# A nanobody at the helical face of a G39P domain protein

The starting design was a nanobody (VHH) that sat against a mostly helical surface of its target, a replicative helicase inhibitor G39P N-terminal domain-containing protein from Gammaproteobacteria. All structures and changes in binding described here came from computation, not experiment.

Target sequence: MKTPDYYRQKAADSIPTEDHVTAINQMFTEFQLAYHNQFHKAFSDDQKIIMAKQLWAKTLSDLSPDRIISATRRAIKESEYLPTLHTIRKFSEPVLEEMGLPDAYNAYLEACRAATPKIEQRWTHPAIYLAGSASDWFFLANSIETRAFPVFKRNYAILCERVMRGESLELPIHKAIPETINHSLSNEERKDRLHALRQELDI

Starting nanobody: QWQLVESGGGLVQAGGSLRLSCTASGFTFSPDIMGWYRQTAGNEREWVAFISSFGVTLYADSVKGRFTISRDNAKNTVYLQMNSLKPEDTAVYYCAALDDNFNVDSWGQGTPVTVSS

This is the structural model for those sequences.
Amino acid sequence: MKTPDYYRQKAADSIPTEDHVTAINQMFTEFQLAYHNQFHKAFSDDQKIIMAKQLWAKTLSDLSPDRIISATRRAIKESEYLPTLHTIRKFSEPVLEEMGLPDAYNAYLEACRAATPKIEQRWTHPAIYLAGSASDWFFLANSIETRAFPVFKRNYAILCERVMRGESLELPIHKAIPETINHSLSNEERKDRLHALRQELDI
Amino acid sequence: QWQLVESGGGLVQAGGSLRLSCTASGFTFSPDIMGWYRQTAGNEREWVAFISSFGVTLYADSVKGRFTISRDNAKNTVYLQMNSLKPEDTAVYYCAALDDNFNVDSWGQGTPVTVSS
């Protein structure tokens, strides 16, 4: 059974299952096939292979077997060199697209193009609306892209990080101040942006 | 190459405890794996325990439950707590710094451990 839930296991002392061991064995087989001479040089005897598999299995025990295999294949695609354990951990991080989060610029365009009232629109992800709200809808509507996008991008990045940690974002019904709008000083941030804009316009 | 400085060896009675330590220097970043090997007279070095920079540990079957390896990455120091020592644990213990593939980059000088009955 496949469970693509990258937040399912975070305990460092998880014990590998048979499916997990199979995924580790397949990873090493794919390394051998993809890297040939590098693999044989790195793992010149069976004891090193056994110890490495044990270490890697324990280190990656928080990942599902499917996640291990997908990280392996991404690493092979992106690297001419035999991946290290750190490289596999890097490629095992959730991809924003898997969470329904577009890149920052496309999210910015969606936010700017959305009709009013903004809250009633069909958002690709709630993070886009929340980033727009945190950036001040008036500021976004009345500033040039070179001024507005960096602000939106920063707010959006914060919200994306929270989603990647497993937090569920919802559109506000009561205009509550979410923790990511915890630039909590959204009003203060709005004031700062307006002040900065006036100063840079050489007025 | 890492420079490894070991301490904590000595003479102990069976059932006793010792704590070995090893500090790695020479670079600003931590070794991927640090650990311990041991060697008895006339034999090749054998691995005892390893710990990765992620805190993941491996133990040889002969020491599981009796030895605990730990690591302070900020000090590049590894510790081996050896409890319930047996005469067969008598050996020269070597600290090692390793890469992710268990290739040894550096060895310590060795610290003798003698367990008397």

Residues are numbered sequentially along each chain, without an antibody numbering scheme.

The target's Met51 and Leu55 formed a hydrophobic centre, covered by binder residues including Ile33 of CDR1, Trp47 and Phe50 of the framework, and Phe102 of CDR3. On one side, CDR2 laid Phe54 against target Thr59, Leu85, His86 and Arg89. On the other, CDR3 reached target Ala42, Phe43 and Lys48. Each new design was made from, and compared with, the best one so far, called the working design.

## Around the target's Leu85 and Leu55

The first design, F54D/D100Y, left predicted binding about the same. Asp54 only grazed target Thr59, giving up the broad contact of the phenylalanine ring. In CDR3, Tyr100 rested against target Leu55, whereas Asp100 had hydrogen-bonded to the backbone of Leu85. The binder's Ser52, Ser53 and Asn101 also lost their respective contacts with target Leu55, His86 and Ala42. The new aromatic contact may have offset these losses, but the substitutions were not separated, and neither was kept.

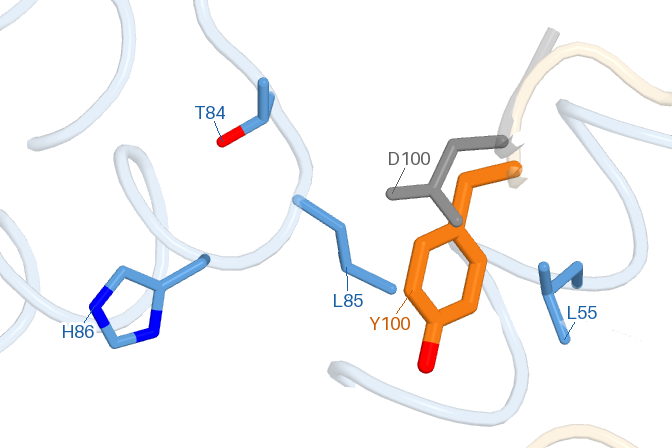
D100Y is shown with the old side chain in gray, the new one in orange, and target Leu55, Thr84, Leu85 and His86 in blue. These views use one predicted model apiece and draw its polar contacts as dashes; the text goes by what most predictions agree on, which may be fewer bonds.

I33L/F102R brought a large predicted loss. The binder's Ile33 had touched target Leu55, and Phe102 had covered Met51, Ala52 and Leu55. The variant could not be placed reliably, so its contacts were unknown. Burying a charged arginine on this nonpolar patch would plausibly be costly, although the reshaped side chain at position 33 may also have mattered.

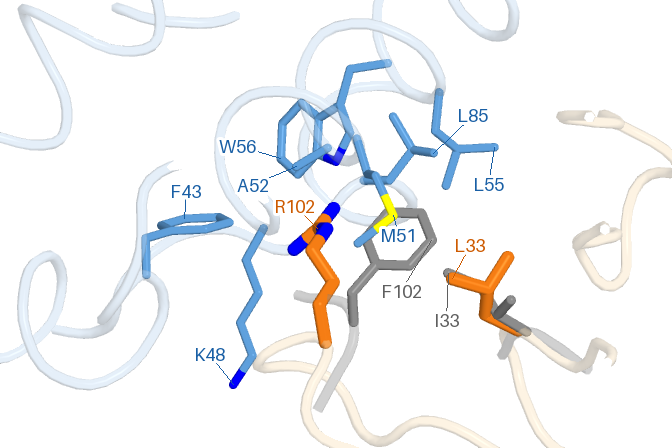
I33L/F102R is laid onto the earlier pose, near target Met51, Ala52, Leu55 and Trp56.

S53T/F54M/L58V, all in CDR2, was predicted to impair binding severely. It altered the serine that hydrogen-bonded to target His86, removed the neighbouring ring, and shortened the leucine lying along target Gln54, Leu55 and Lys58. No dependable arrangement emerged, and the loss could not be assigned to any one substitution.

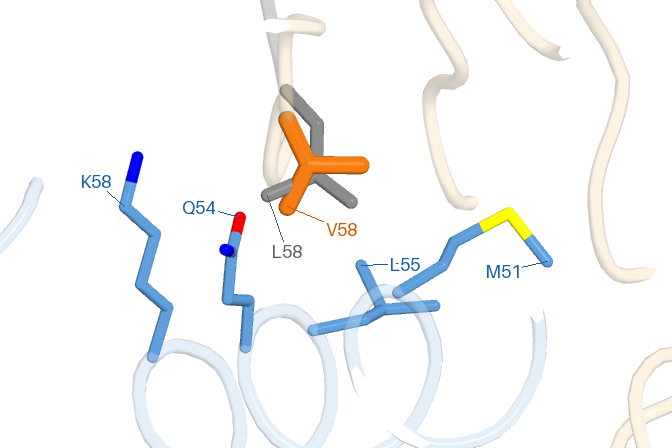
L58V is shown beside target Met51, Gln54, Leu55 and Lys58.

S52Y alone produced a large predicted loss. The binder's small Ser52 had sat directly against target Leu55. The tyrosine's placement was uncertain, but a reasonable inference is that so large a ring had no room between CDR2 and the helix.

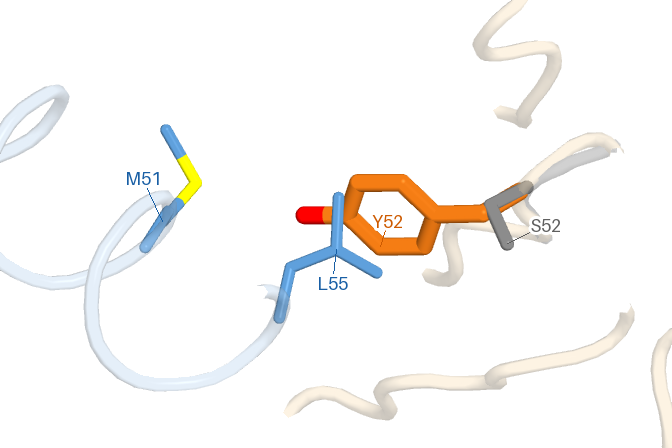
S52Y is overlaid on the earlier pose, with target Met51 and Leu55.

## CDR3 and the edge at target Ala42 and Lys48

N103Q was predicted to impair binding. The binder's Asn103 had hydrogen-bonded to target Lys48. Glutamine offers the same amide one methylene farther out, so the result may reflect a need for the shorter reach, though the modelled complex was too uncertain to confirm this.

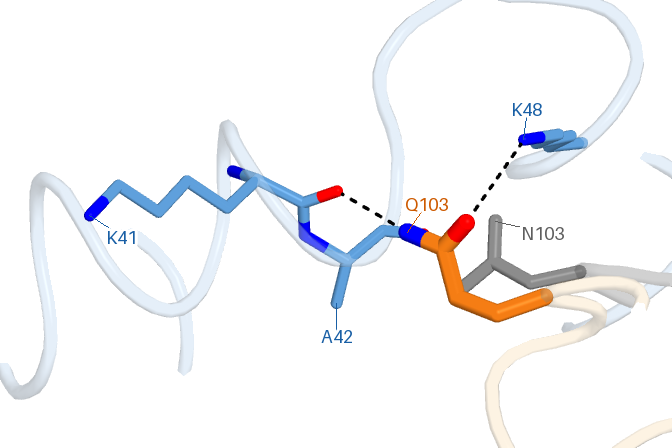
N103Q is shown near target Lys41, Ala42 and Lys48.

With N101Y/F102G, the predicted loss was large. The binder's Asn101 had lain against target Ala42 and Phe43, and Phe102 against the hydrophobic centre. Glycine removes that nonpolar cover and makes a loop more flexible, either of which could hurt. Without a trustworthy pose, however, the pair said little about the tyrosine itself. The starting sequence remained the working design.

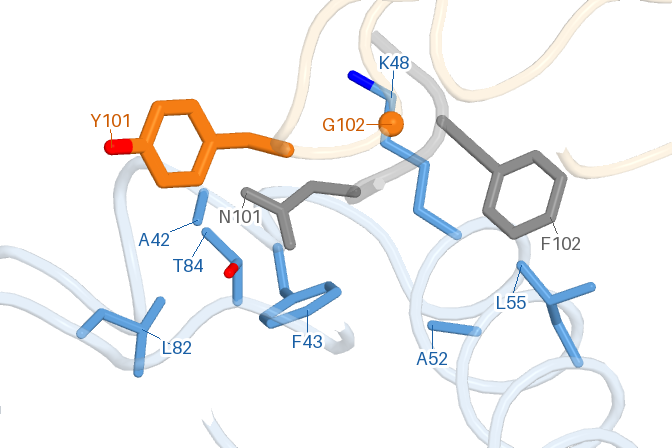
N101Y/F102G is laid onto the earlier pose, among target Ala42, Phe43, Ala52, Leu55 and Leu82.

## CDR1 and CDR2 beside the target helices

D32E/V56T gave a predicted gain and became the working design. In CDR1, Asp32 had scarcely reached target His86, and the longer Glu32 formed a hydrogen bond to it. In CDR2, Thr56 preserved valine's contacts with target Leu55 and Lys58 while turning the contact with Thr59 into a hydrogen bond. Threonine has nearly the shape of valine, so it can add a hydroxyl without demanding more space. Either new bond could have contributed, and the gain came despite binder Leu58 losing touch with target Lys58.

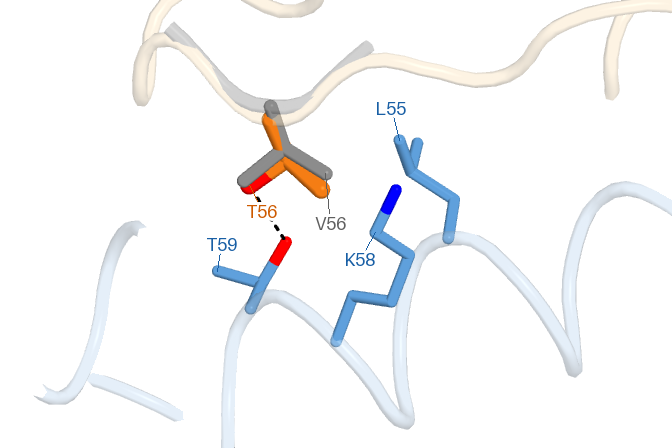
V56T is shown against target Leu55, Lys58 and Thr59.

L58Y was predicted to impair binding greatly. In the working design, binder Leu58 fitted against target Met51, Gln54 and Leu55. The variant had no reliable placement, but a long, flat ring may have been a poor match for a surface that accommodated leucine.

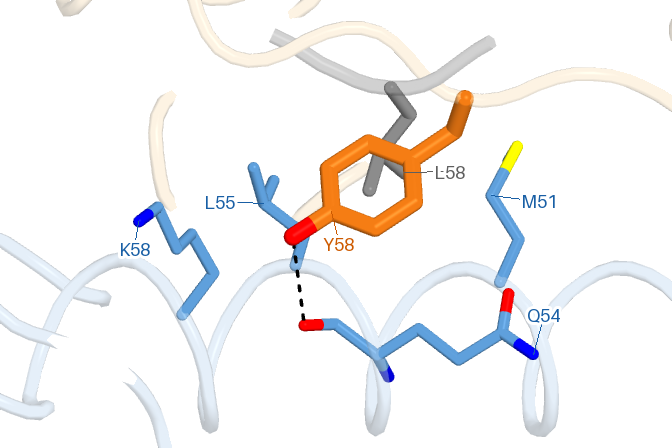
L58Y appears with target Met51, Gln54, Leu55 and Lys58.

S52T led to a large predicted loss in this working design. Like the serine, Thr52 contacted target Leu55. Elsewhere, binder Thr56 settled more closely against target Thr59, while binder Asn103 lost a hydrogen bond to the backbone of target Ala42. These modest changes did not readily explain so large an effect.

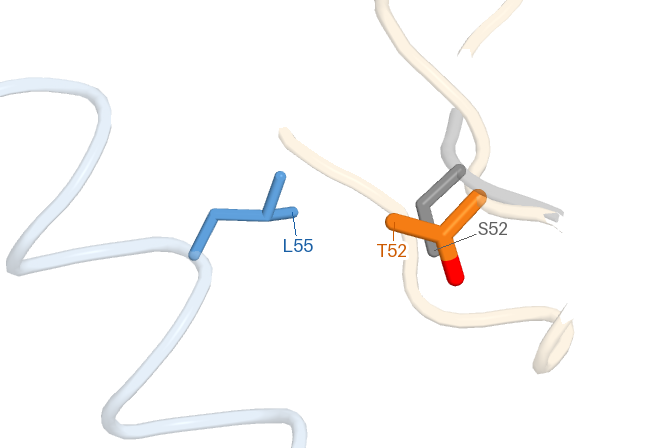
S52T is shown next to target Leu55.

## The loop at target Leu82 and the central helix

T57E/N101Y/F102I was predicted to improve binding, and all three substitutions were carried forward. Tyr101 retained the asparagine's contacts with target Ala42 and Phe43, extended to Trp56 and Leu82, and hydrogen-bonded to the backbone of Leu82 and Pro83. Tyrosine suits such a site because its ring can meet nonpolar side chains while its hydroxyl engages exposed backbone.

Ile102 still covered target Met51 and Ala52, though it gave up the phenylalanine's contacts with Lys48 and Leu55. Glu57 held target Lys58 through its own backbone, just as threonine had. Binder Asp100 gained a backbone hydrogen bond to target Trp56, and binder Thr56 pressed against target Thr59, while binder Ser52 drew away from target Leu55. The contrast with N101Y/F102G suggested that position 102 needed a nonpolar side chain, although the two designs also differed elsewhere.

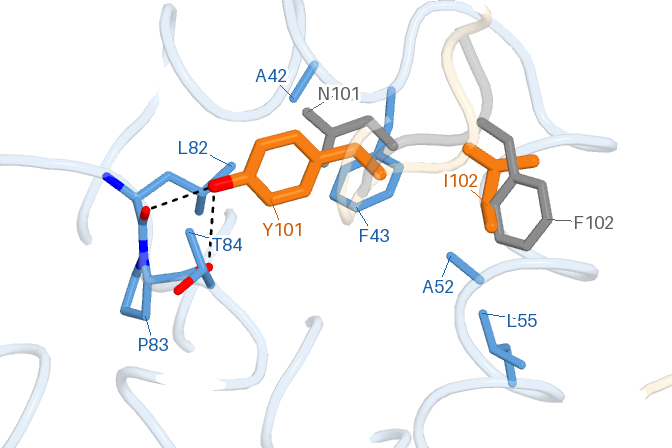
N101Y/F102I is shown among target Ala42, Phe43, Ala52, Leu55, Leu82 and Pro83.

A large predicted loss followed T56M. Methionine still touched target Lys58 and Thr59, but lacked threonine's hydrogen bond to Thr59 and its contact with Leu55. The nanobody shifted, and its Phe54 came away from target His86. Since both valine and threonine had been accommodated, position 56 appeared to prefer a short, branched side chain.

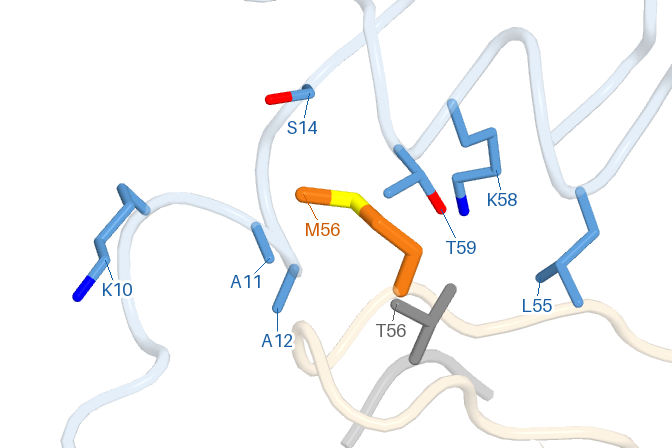
T56M is shown with target Ala12, Leu55, Lys58 and Thr59.

S52L/D100F/Y101R was predicted to impair binding sharply. Binder Ser52 had only brushed target Thr59, but the CDR3 residues had been closely engaged. Asp100 had touched target Thr84 and hydrogen-bonded to Trp56 and the Leu85 backbone, and Tyr101 had bridged the target loops carrying Phe43 and Leu82. Disrupting that network was a plausible cause, though no credible pose was available to separate the three effects.

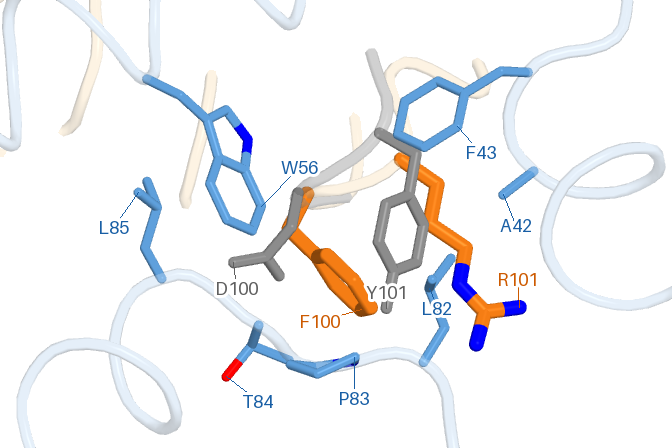
D100F/Y101R is shown near target Phe43, Trp56, Leu82, Thr84 and Leu85.

S52T, made again on the current working design, yielded a predicted gain and was kept. Where serine had just skimmed target Thr59, threonine restored contact with Leu55. Binder Glu32 also came to rest against target Leu85, while binder Thr56 left target Leu55.

The same substitution had caused a large predicted loss before T57E/N101Y/F102I was adopted. Positions 52 and 102 had both lost contact with target Leu55 in that step, perhaps leaving space for threonine's extra methyl group. Whatever the mechanism, the value of this substitution depended on the residues around it.

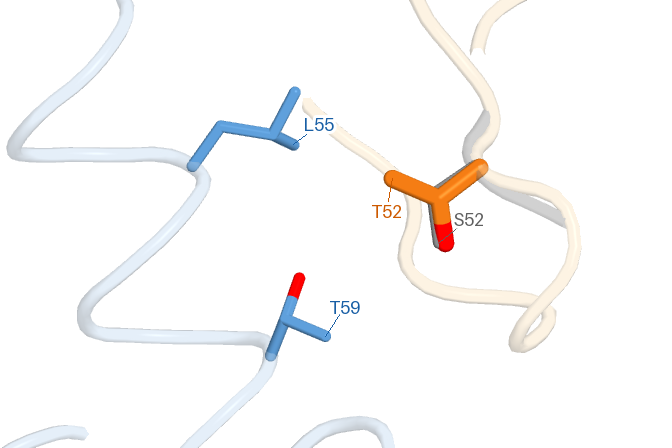
S52T is shown with target Leu55 and Thr59.

## Binder positions 101 and 102, together with CDR2

T52K/Y101F/I102Y resulted in a large predicted loss. The nanobody was modelled on a different surface, and all three positions left their former partners around target Leu55, Phe43 and Met51. Lys52 formed a salt bridge with target Asp136 and a hydrogen bond to the Ser133 backbone. Phe101 met target Thr116, Phe138 and Ala141, while Tyr102 lay against target Asp136 and Phe138 and hydrogen-bonded to the aspartate. These contacts looked reasonable individually, but the move more likely signalled a spoiled fit at the original site.

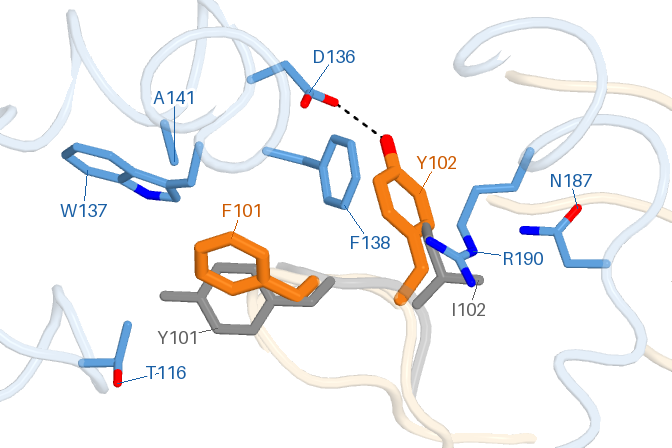
Y101F/I102Y is shown with the old binder laid onto the new pose, near target Thr116, Asp136, Phe138 and Ala141.

Y101N, a return to the starting residue, was predicted to impair binding heavily. Asn101 kept target Ala42 and Phe43 but lost Trp56, Leu82 and the hydrogen bonds to the Leu82 and Pro83 backbone. Binder Asn103 also ceased to nestle against target Lys48. As a single substitution, this design isolated the tyrosine's importance in the working design, which probably came from its ability to span both target loops.

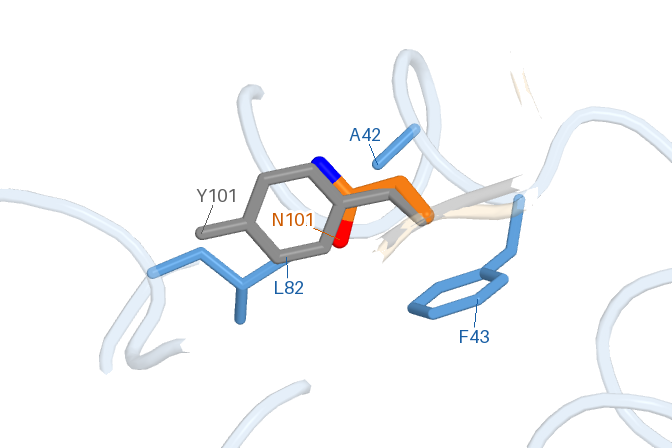
Y101N is shown with the old binder laid onto the new pose, beside target Ala42, Phe43 and Leu82.

For T56L/I102Q, the prediction was a large loss. Leucine removed the hydroxyl with which binder Thr56 could bond to target Thr59, and glutamine put a polar amide where binder Ile102 had covered target Met51 and Ala52. The new contacts could not be established. Both explanations fitted the earlier results at these positions, but their shares remained unknown.

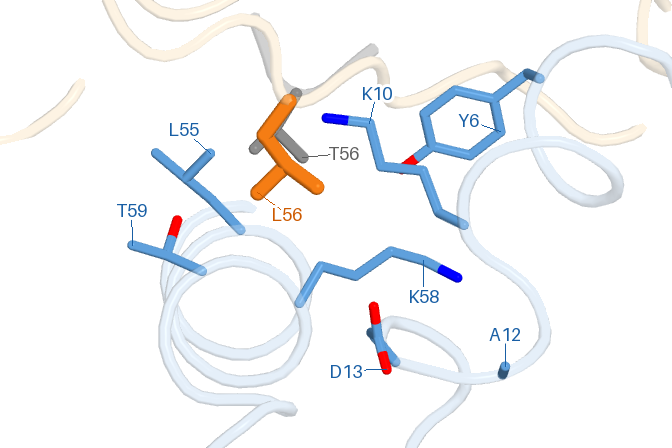
T56L is shown near target Ala12, Leu55, Lys58 and Thr59.

## The interface as a whole

The best design carried D32E/S52T/V56T/T57E/N101Y/F102I. It showed a large predicted gain over the start, and its interface was modelled with confidence.

Final nanobody: QWQLVESGGGLVQAGGSLRLSCTASGFTFSPEIMGWYRQTAGNEREWVAFITSFGTELYADSVKGRFTISRDNAKNTVYLQMNSLKPEDTAVYYCAALDDYINVDSWGQGTPVTVSS

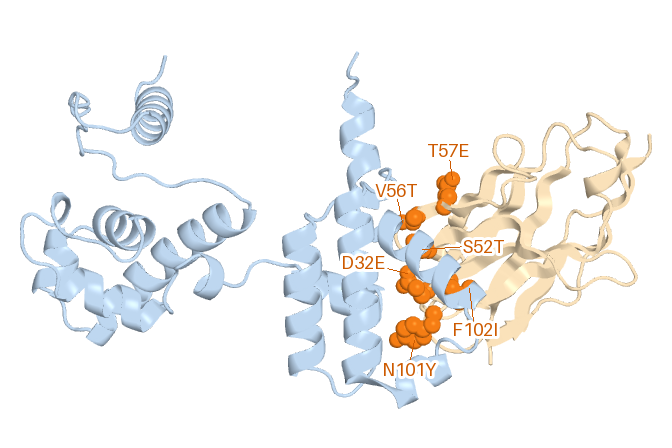
The whole final complex is shown with the target in pale blue, the binder in pale orange, and side chains that differ from the start as orange spheres.

The predictions favored a binder that covered the target's Met51, Ala52 and Leu55 with nonpolar side chains, here Ile33, Trp47, Phe50, Leu58 and Ile102. Beside that centre, the best-supported choice was tyrosine at binder position 101, whose ring and hydroxyl could link the target's Phe43, Trp56 and Leu82 region. Along the helix, compact residues fared best: threonine at binder position 56, bonding to target Thr59, and serine or threonine at 52, depending on the surrounding sequence.

At the rim, the favored design kept Phe54 against target Leu85, His86 and Arg89, and supplied polar groups of suitable reach. Binder Glu32 and Ser53 engaged target His86, Asp100 engaged the target's Leu85 backbone, and Asn103 engaged target Lys48 and the Ala42 backbone.

The predictions argued against long or bulky side chains at binder positions 52 and 56, tyrosine at 58, glutamine at 103, and giving up Tyr101. Glycine and polar or charged residues at 102 also looked unfavorable, although they were seen only in combination with other substitutions.